Scientist: The target is an adhesin from Neisseriaceae: MPAAILVYAALLLGSTSAAASDNSDILFYCQTANGKQVHIQQHGGNVRYRFGKNLVHSELEFTQPKTQVYHRNFTVDDNGYRAHARQMWLHNGNADYVTTVLYLSKGTVYSLSVYHDGKYAEISCQRRHAFENITLIDALPELPDDF

The starting minibinder is: MTILEVDREALERAENPYVALPYTGDDGSRYLLIARVRKRDGEVRIRPFAALPLDAADVESADFNFDTGELRIVPR

Computed backbone of the complex, before any changes:
């Protein structure tokens, strides 16, 4: 590549990188009860999911178009328990990856879930090390009712 | 480890598909499973997404097997 082309590409990458590193792009983050982390971030028209003890060398990482990442808000009012909930749903291969935030009178609960091969697994987040961007999550398309 | 037992007729009649299912573990500890009910082709399925302790212990993780109905909760 000629040197002039490389300089032009470097300037474009620098500008893009600066715009892409804003913390306002994080949809969800938590440290899990078993000492791992999940980090979900939008970038351009995509959403990136990373999970693991060390996010630089993640155990799981995938990217989806943002138009295929869904949200669902609902209320549970059953058996004397009342809560509002916010979920974000991502899909990778044959699995659904879900973040859930439950707003209870005793406090907010954050969790991560995976639905795969007829199984459900859930890991709780450490409340003091959890973050959600309600504005970004609520702007995602709504999860279809037939889910 | 406990098989989750549910009142199917109550789930079929419920208009709000989001339910709170209490259950008791083998050691007498009580939990609340937060789930969504799906009704399709005469079949009722539950999809859990949170397990909350009703007694003081925190939950580290929960696993549910849709084929067997087995629920395993790992307390912290």
């Amino acid at each position: 590549m000629p040197a002039a082309i490389l300089v032009y590409a470097a300037l474009l990458l620098g500008s893009t990188s600066a715009a892409a590193s804003d913390n306002s792009d994080i949809l969800f983050y938590c440290q899990t009860a078993n000492g791992k982390q999940v980090h979900i971030q939008q970038h351009g028209g995509n959403v990136r999911y990373r999970f693991g003890k060390n996010l630089v060398h993640s155990e799981l990482e995938f990217t989806q178009p943002k138009t295929q990442v869904y949200h669902r808000n609902f209320t549970v009012d059953d058996n004397g328990y009342r809560a509002h909930a916010r979920q974000m749903w991502l899909h990778n291969g044959n699995a659904d990856y879900v973040t859930t935030v439950l707003y209870l009178s005793k406090g907010t609960v954050y969790s991560l879930s995976v639905y795969h091969d007829g199984k459900y697994a859930e890991i709780s987040c450490q409340r003091r090390h959890a973050f959600e961007n309600i504005t970004l999550i609520d702007a995602l398309p709504e999860l279809p009712d037939d889910f | 480890m406990t098989i989750l037992e549910v009142d199917r007729e109550a789930l079929e009649r419920a208009e709000n598909p989001y339910v709170a299912l209490p259950y008791t573990g083998d050691d007498g500890s009580r939990y609340l499973l937060i789930a969504r009910v799906r009704k399709r082709d005469g079949e009722v399925r539950i999809r859990p997404f949170a397990a909350l302790p009703l007694d003081a212990a925190d939950v580290e993780s929960a696993d549910f097997n849709f084929d067997t109905g087995e629920l395993r909760i790992v307390p912290r």

Colleague: All structures and outcomes here are computed predictions, with no binding measurements behind them.

Scientist: The first candidate is R38→S/F64→W. Binder R38 hydrogen-bonds to the backbone of target F147, while F64 lies against target Y120 and pairs with its backbone. How does it fare?

Colleague: It scores below the starting design, which remains the running best. W64 keeps the same contacts, but S38 has no lasting partner, and binder R47 leaves target W89. Shortening residue 38 may be the cost, though the replacements are not separated.

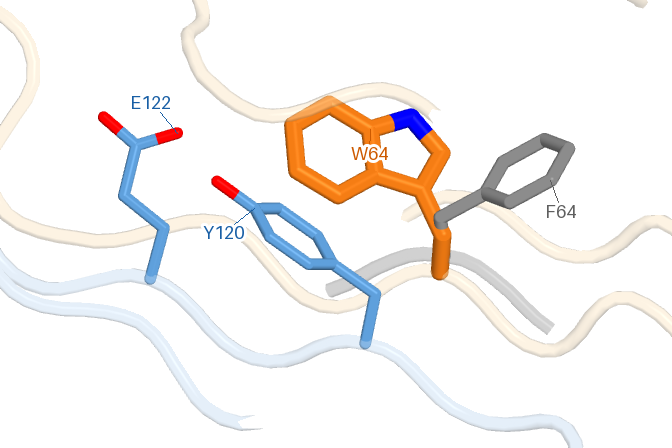
F64→W beside target Y120 and E122, with the old side chain gray, the new one orange and target residues blue. The close-ups each come from a single predicted structure, whose polar contacts are dashed; some don't hold up in repeat predictions, and the text doesn't count them.

Scientist: What about N16→K? This loop asparagine hydrogen-bonds to the backbone of target T75.

Colleague: It scores far below the running best. The complex has no reliable predicted arrangement, so there are no new contacts to explain the drop.

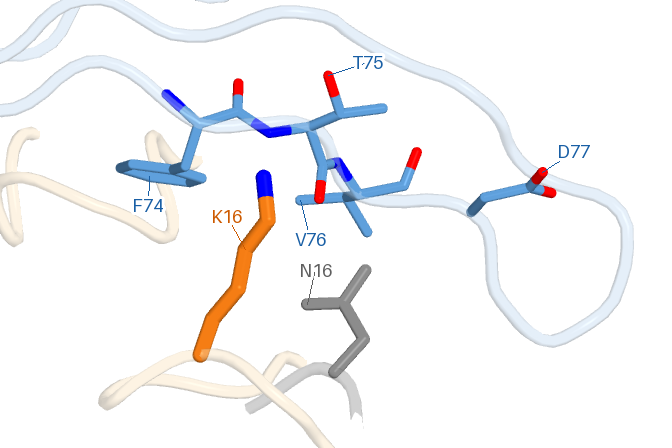
N16→K, overlaid on the earlier design's pose, near target F74, T75, V76 and D77.

Scientist: In E60→S/D63→E, binder E60 pairs backbones with target S124, and D63 only grazes target Y120 and A121. What follows?

Colleague: The score is about level, and neither replacement is kept. S60 preserves the pairing, probably because that bond needs only the main chain, and E63 rests on target A121 without evident benefit.

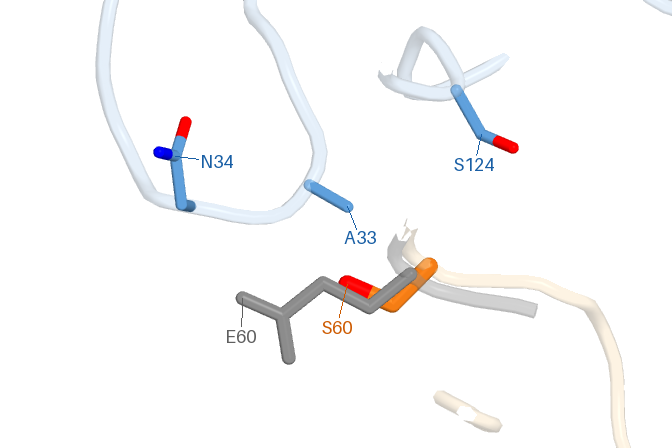
E60→S with target A33, N34 and S124.

Scientist: Next is N65→D/G69→L. Binder N65 brushes target G118 and K119, while G69 has no regular target partner.

Colleague: This candidate is superior by the score and becomes the running best. D65 forms a salt bridge with target K119, while L69 stays off the target. Elsewhere, binder R36 trades its backbone bond to target D145 for a salt bridge. Placing an acid beside K119 plausibly helps, but neither replacement is tested alone.

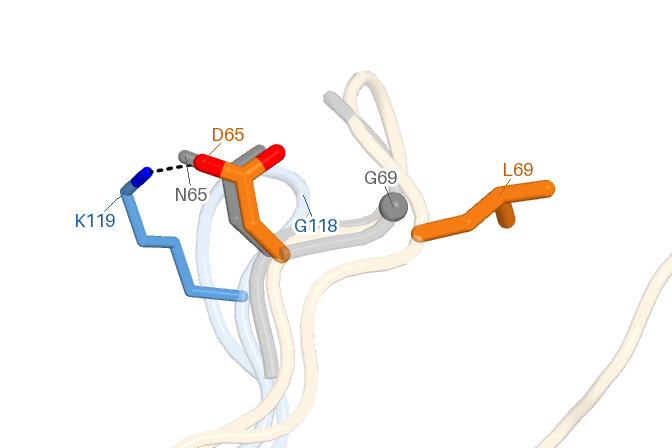
N65→D/G69→L with target G118 and K119.

Scientist: And V19→A/A51→G? Binder V19 lightly touches target V76 and D78, and A51 has a backbone hydrogen bond to target E122.

Colleague: That pair is far inferior by the score. Both positions keep those contacts, but binder S61 and A62 lose their packing against target I123 and E122. Alanine and glycine favor strands less than the residues they replace, so the binder's sheet may loosen.

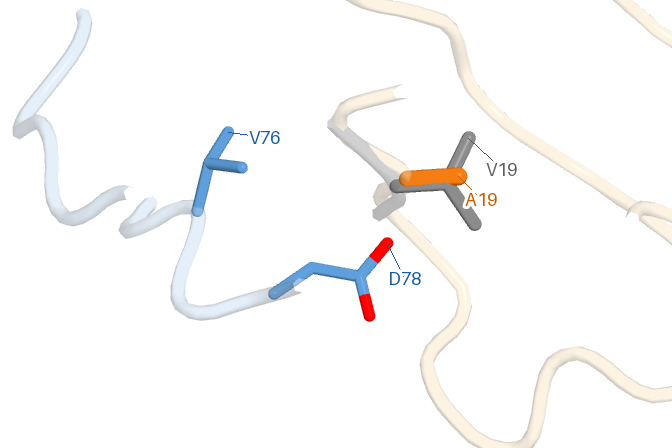
V19→A beside target V76 and D78.

Scientist: F49→Q replaces a strand residue that sits against target F74 and Q87 and makes a backbone hydrogen bond to target Y120. What happens?

Colleague: It scores above the running best and is carried forward. Q49 retains the F74 and Y120 contacts and adds hydrogen bonds to target Q87 and Y115. Binder Y18 also gains one to target R72, though the R36 salt bridge goes. This partly polar patch seems to suit an amide, which can both pack and hydrogen-bond.

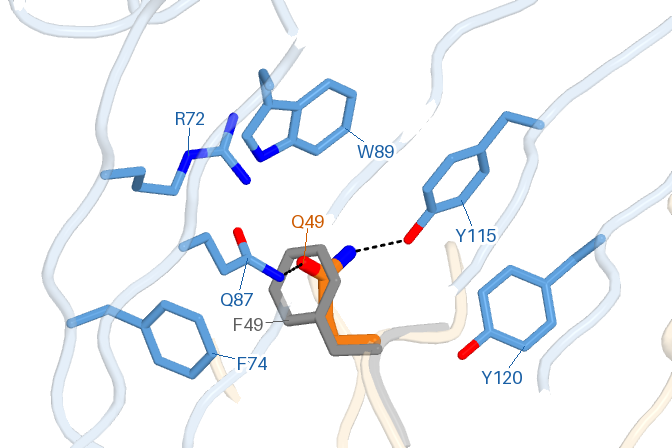
F49→Q among target R72, F74, Q87, W89, Y115 and Y120.

Scientist: Consider Y18→W/R76→L. Binder Y18 bonds to target R72 and leans on target F74, while the binder's terminal R76 rests on target A33.

Colleague: The score hardly moves, so the running best stands. W18 covers target R72, F74 and V76 without the hydrogen bond, and L76 only skims A33. Broader packing may offset the lost contacts.

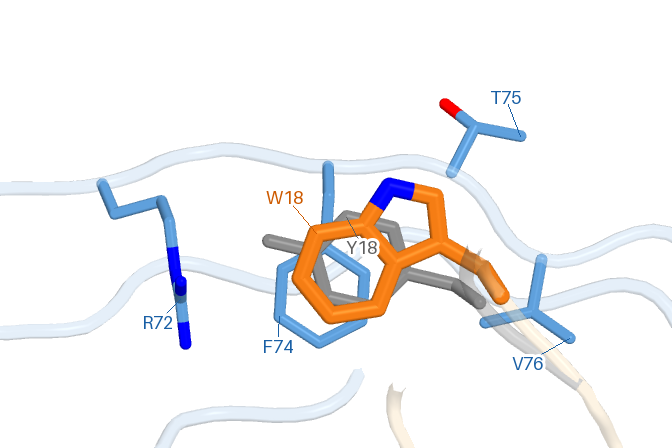
Y18→W with target R72, F74, T75 and V76.

Scientist: How about L54→Y, where a loop leucine lies against target Y81?

Colleague: It scores below the running best. Y54 still meets Y81, but binder A20 loses its contact with that ring, and binder R76 leaves target A33. The larger side chain may disturb the surrounding fit.

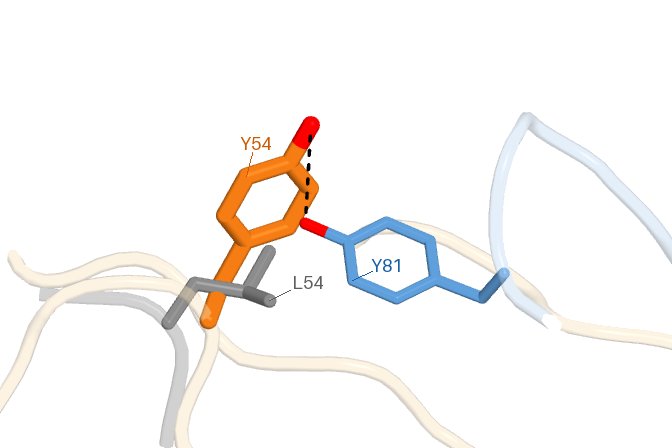
L54→Y beside target Y81.

Scientist: Now R36→Y. This arginine lies against target R72, despite their like charges, and hydrogen-bonds to the backbones of target D145 and F147.

Colleague: By the score, tyrosine is inferior. Y36 merely packs against F147, and binder R38 also loses its bond to target D146. Arginine's hydrogen bonds to the target's tail appear to outweigh any repulsion.

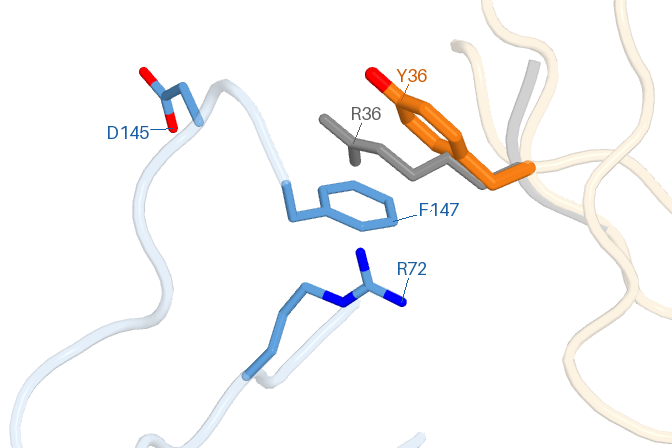
R36→Y with target R72, D145 and F147.

Scientist: What of R38→K? Here binder R38 touches target D146 and hydrogen-bonds to its backbone.

Colleague: The two score about alike, and arginine stays. K38 keeps the bond and packs against target F147, suggesting that either long, positive side chain can serve.

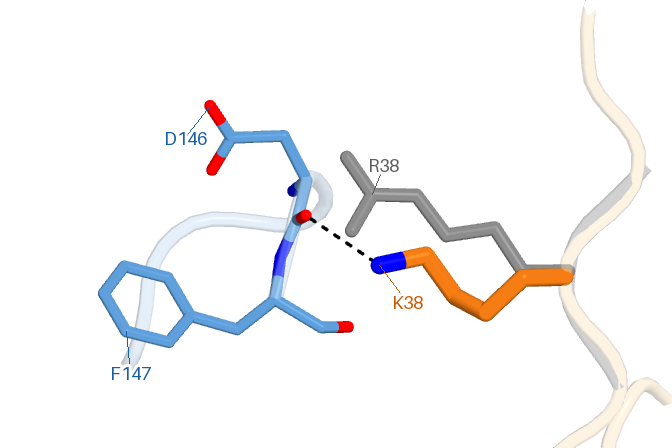
R38→K beside target D146 and F147.

Scientist: R47→F changes a strand residue that currently rests on target Y115. How does that compare?

Colleague: It scores above the running best and takes its place. Yet F47 makes no persistent target contact, and binder L52 takes over from A20 and L54 against target Y81. The contacts do not clearly explain the gain.

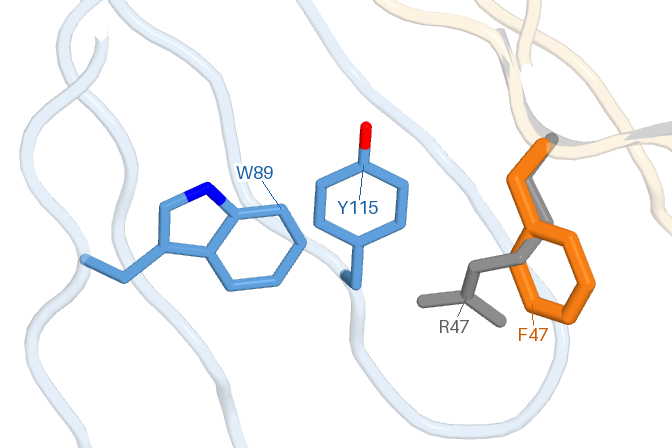
R47→F with target W89 and Y115.

Scientist: Then comes A51→T/F66→M. Binder A51 has its backbone bond to target E122. F66 lies against target Y115, G118, K119 and Y120, pairing backbones with G118.

Colleague: The candidate is superior by the score, and both replacements are kept. T51 adds packing and a further hydrogen bond to E122, while M66 keeps the old contacts except Y120. Binder A20 and L54 return to target Y81 as L52 leaves it. Threonine's hydroxyl and preference for strands may help, but its share cannot be separated from methionine's.

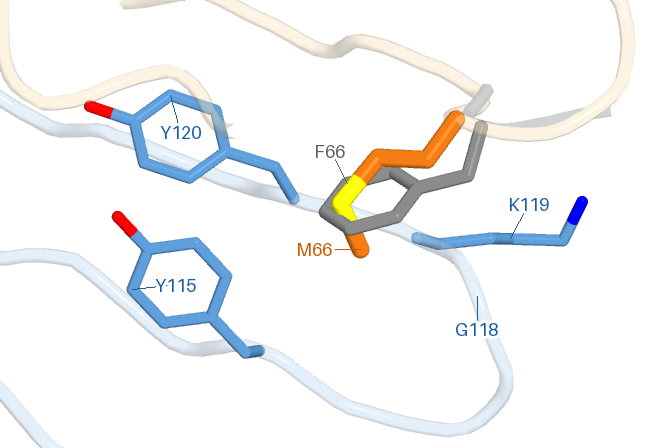
F66→M among target Y115, G118, K119 and Y120.

Scientist: What about N16→K/Y31→F? Binder N16 now only grazes target T75, and Y31 has no stable contact with the target.

Colleague: Together they score below the running best. K16 hydrogen-bonds to the backbone of target D77, and F31 stays clear of the interface. These contacts leave the decline unexplained, and either replacement could be responsible.

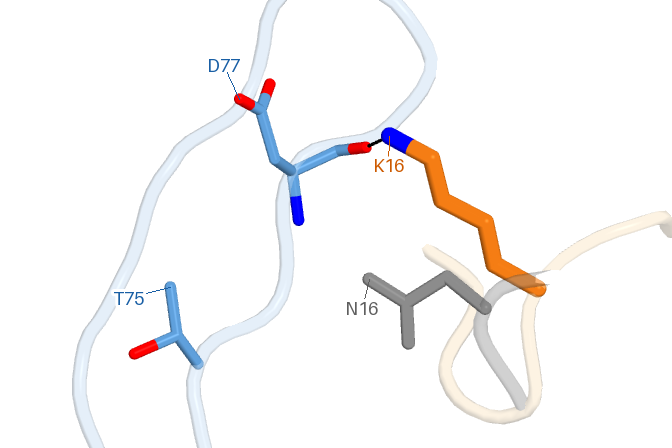
N16→K near target T75 and D77.

Scientist: And A50→I, where the binder's alanine sits against target L102?

Colleague: It is inferior by a wide margin in the score, and no dependable docking is predicted. A branched side chain probably cannot fit where alanine's methyl group does.

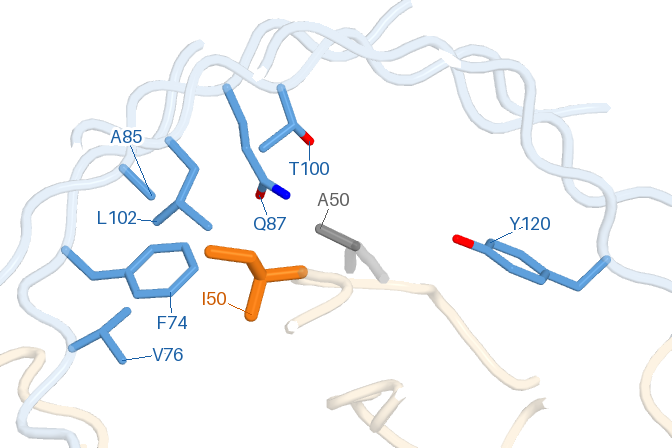
A50→I among target F74, V76, A85, Q87, T100, L102 and Y120.

Scientist: In T2→I/N16→K, binder T2 has no lasting target contact, and N16 again just brushes target T75. What results?

Colleague: It roughly ties the running best and is not adopted. I2 stays off the target, K16 bonds to the backbone of target D77, and binder Y18 loses its bond to target R72. The effect of lysine at 16 seems to depend on the rest of the sequence.

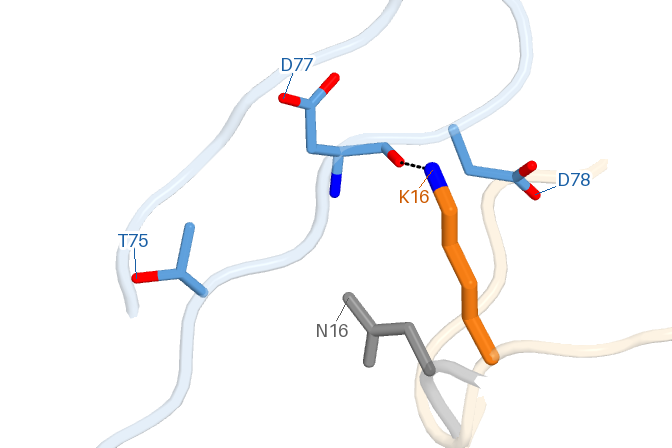
N16→K with target T75, D77 and D78.

Scientist: How does P53→G fare? This strand proline makes no consistent contact with the target.

Colleague: The score is essentially unchanged, so proline stays. G53 gains a backbone hydrogen bond to target K106, while binder L52 loses contact with target L102. The effects may cancel.

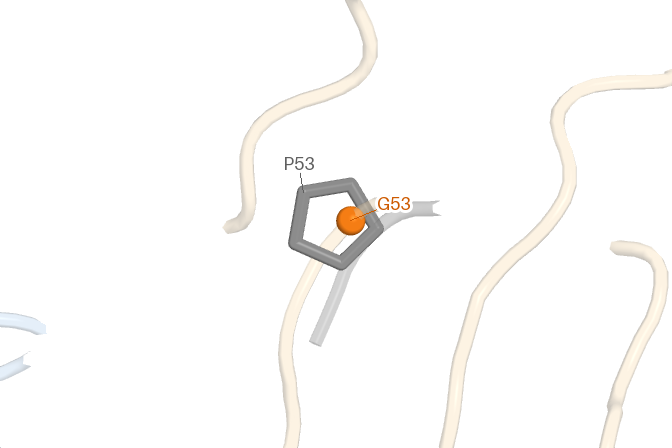
P53→G, with no target residue near enough to draw.

Scientist: Which design is best overall?

Colleague: The one carrying R47→F/F49→Q/A51→T/N65→D/F66→M/G69→L. It scores far above the start, and its interface is predicted with confidence. Its sequence is: MTILEVDREALERAENPYVALPYTGDDGSRYLLIARVRKRDGEVRIFPQATLPLDAADVESADFDMDTLELRIVPR

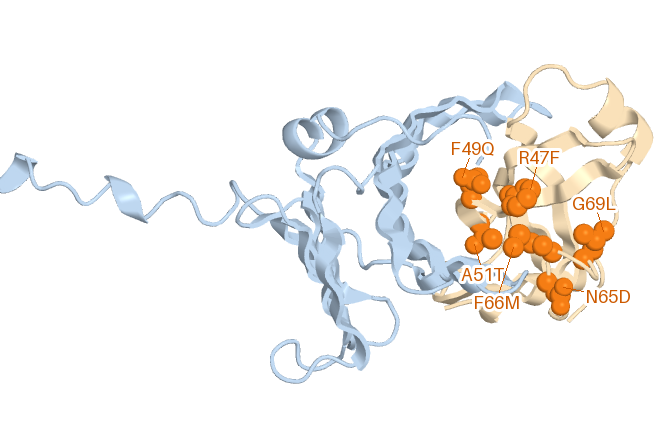
The whole final complex, with the target pale blue, the binder pale orange and side chains that differ from the start as orange spheres.

Scientist: What does this target want from a binder?

Colleague: The predictions favor backbone pairing between binder positions 60, 62, 64 and 66 and target S124, E122, Y120 and G118. Around it, they favor matched polar groups, most clearly glutamine at binder 49 for target Q87 and Y115. The best design also has aspartate at 65 for target K119, threonine at 51 for target E122 and methionine at 66 against target Y115, though each arrives with another replacement. Phenylalanine is preferred to arginine at binder 47, for unclear reasons.

Binder Y18, A20, L32, I34, L52 and L54 supply aromatic and nonpolar packing across target F74, V76, Y81, L102 and L104. For the target's tail, the predictions favor arginine at binder 36 and arginine or lysine at 38. They disfavor bulk such as isoleucine at binder 50, tyrosine at 36 or 54, and trimming 19 and 51 together, and no candidate with lysine at 16 comes out ahead.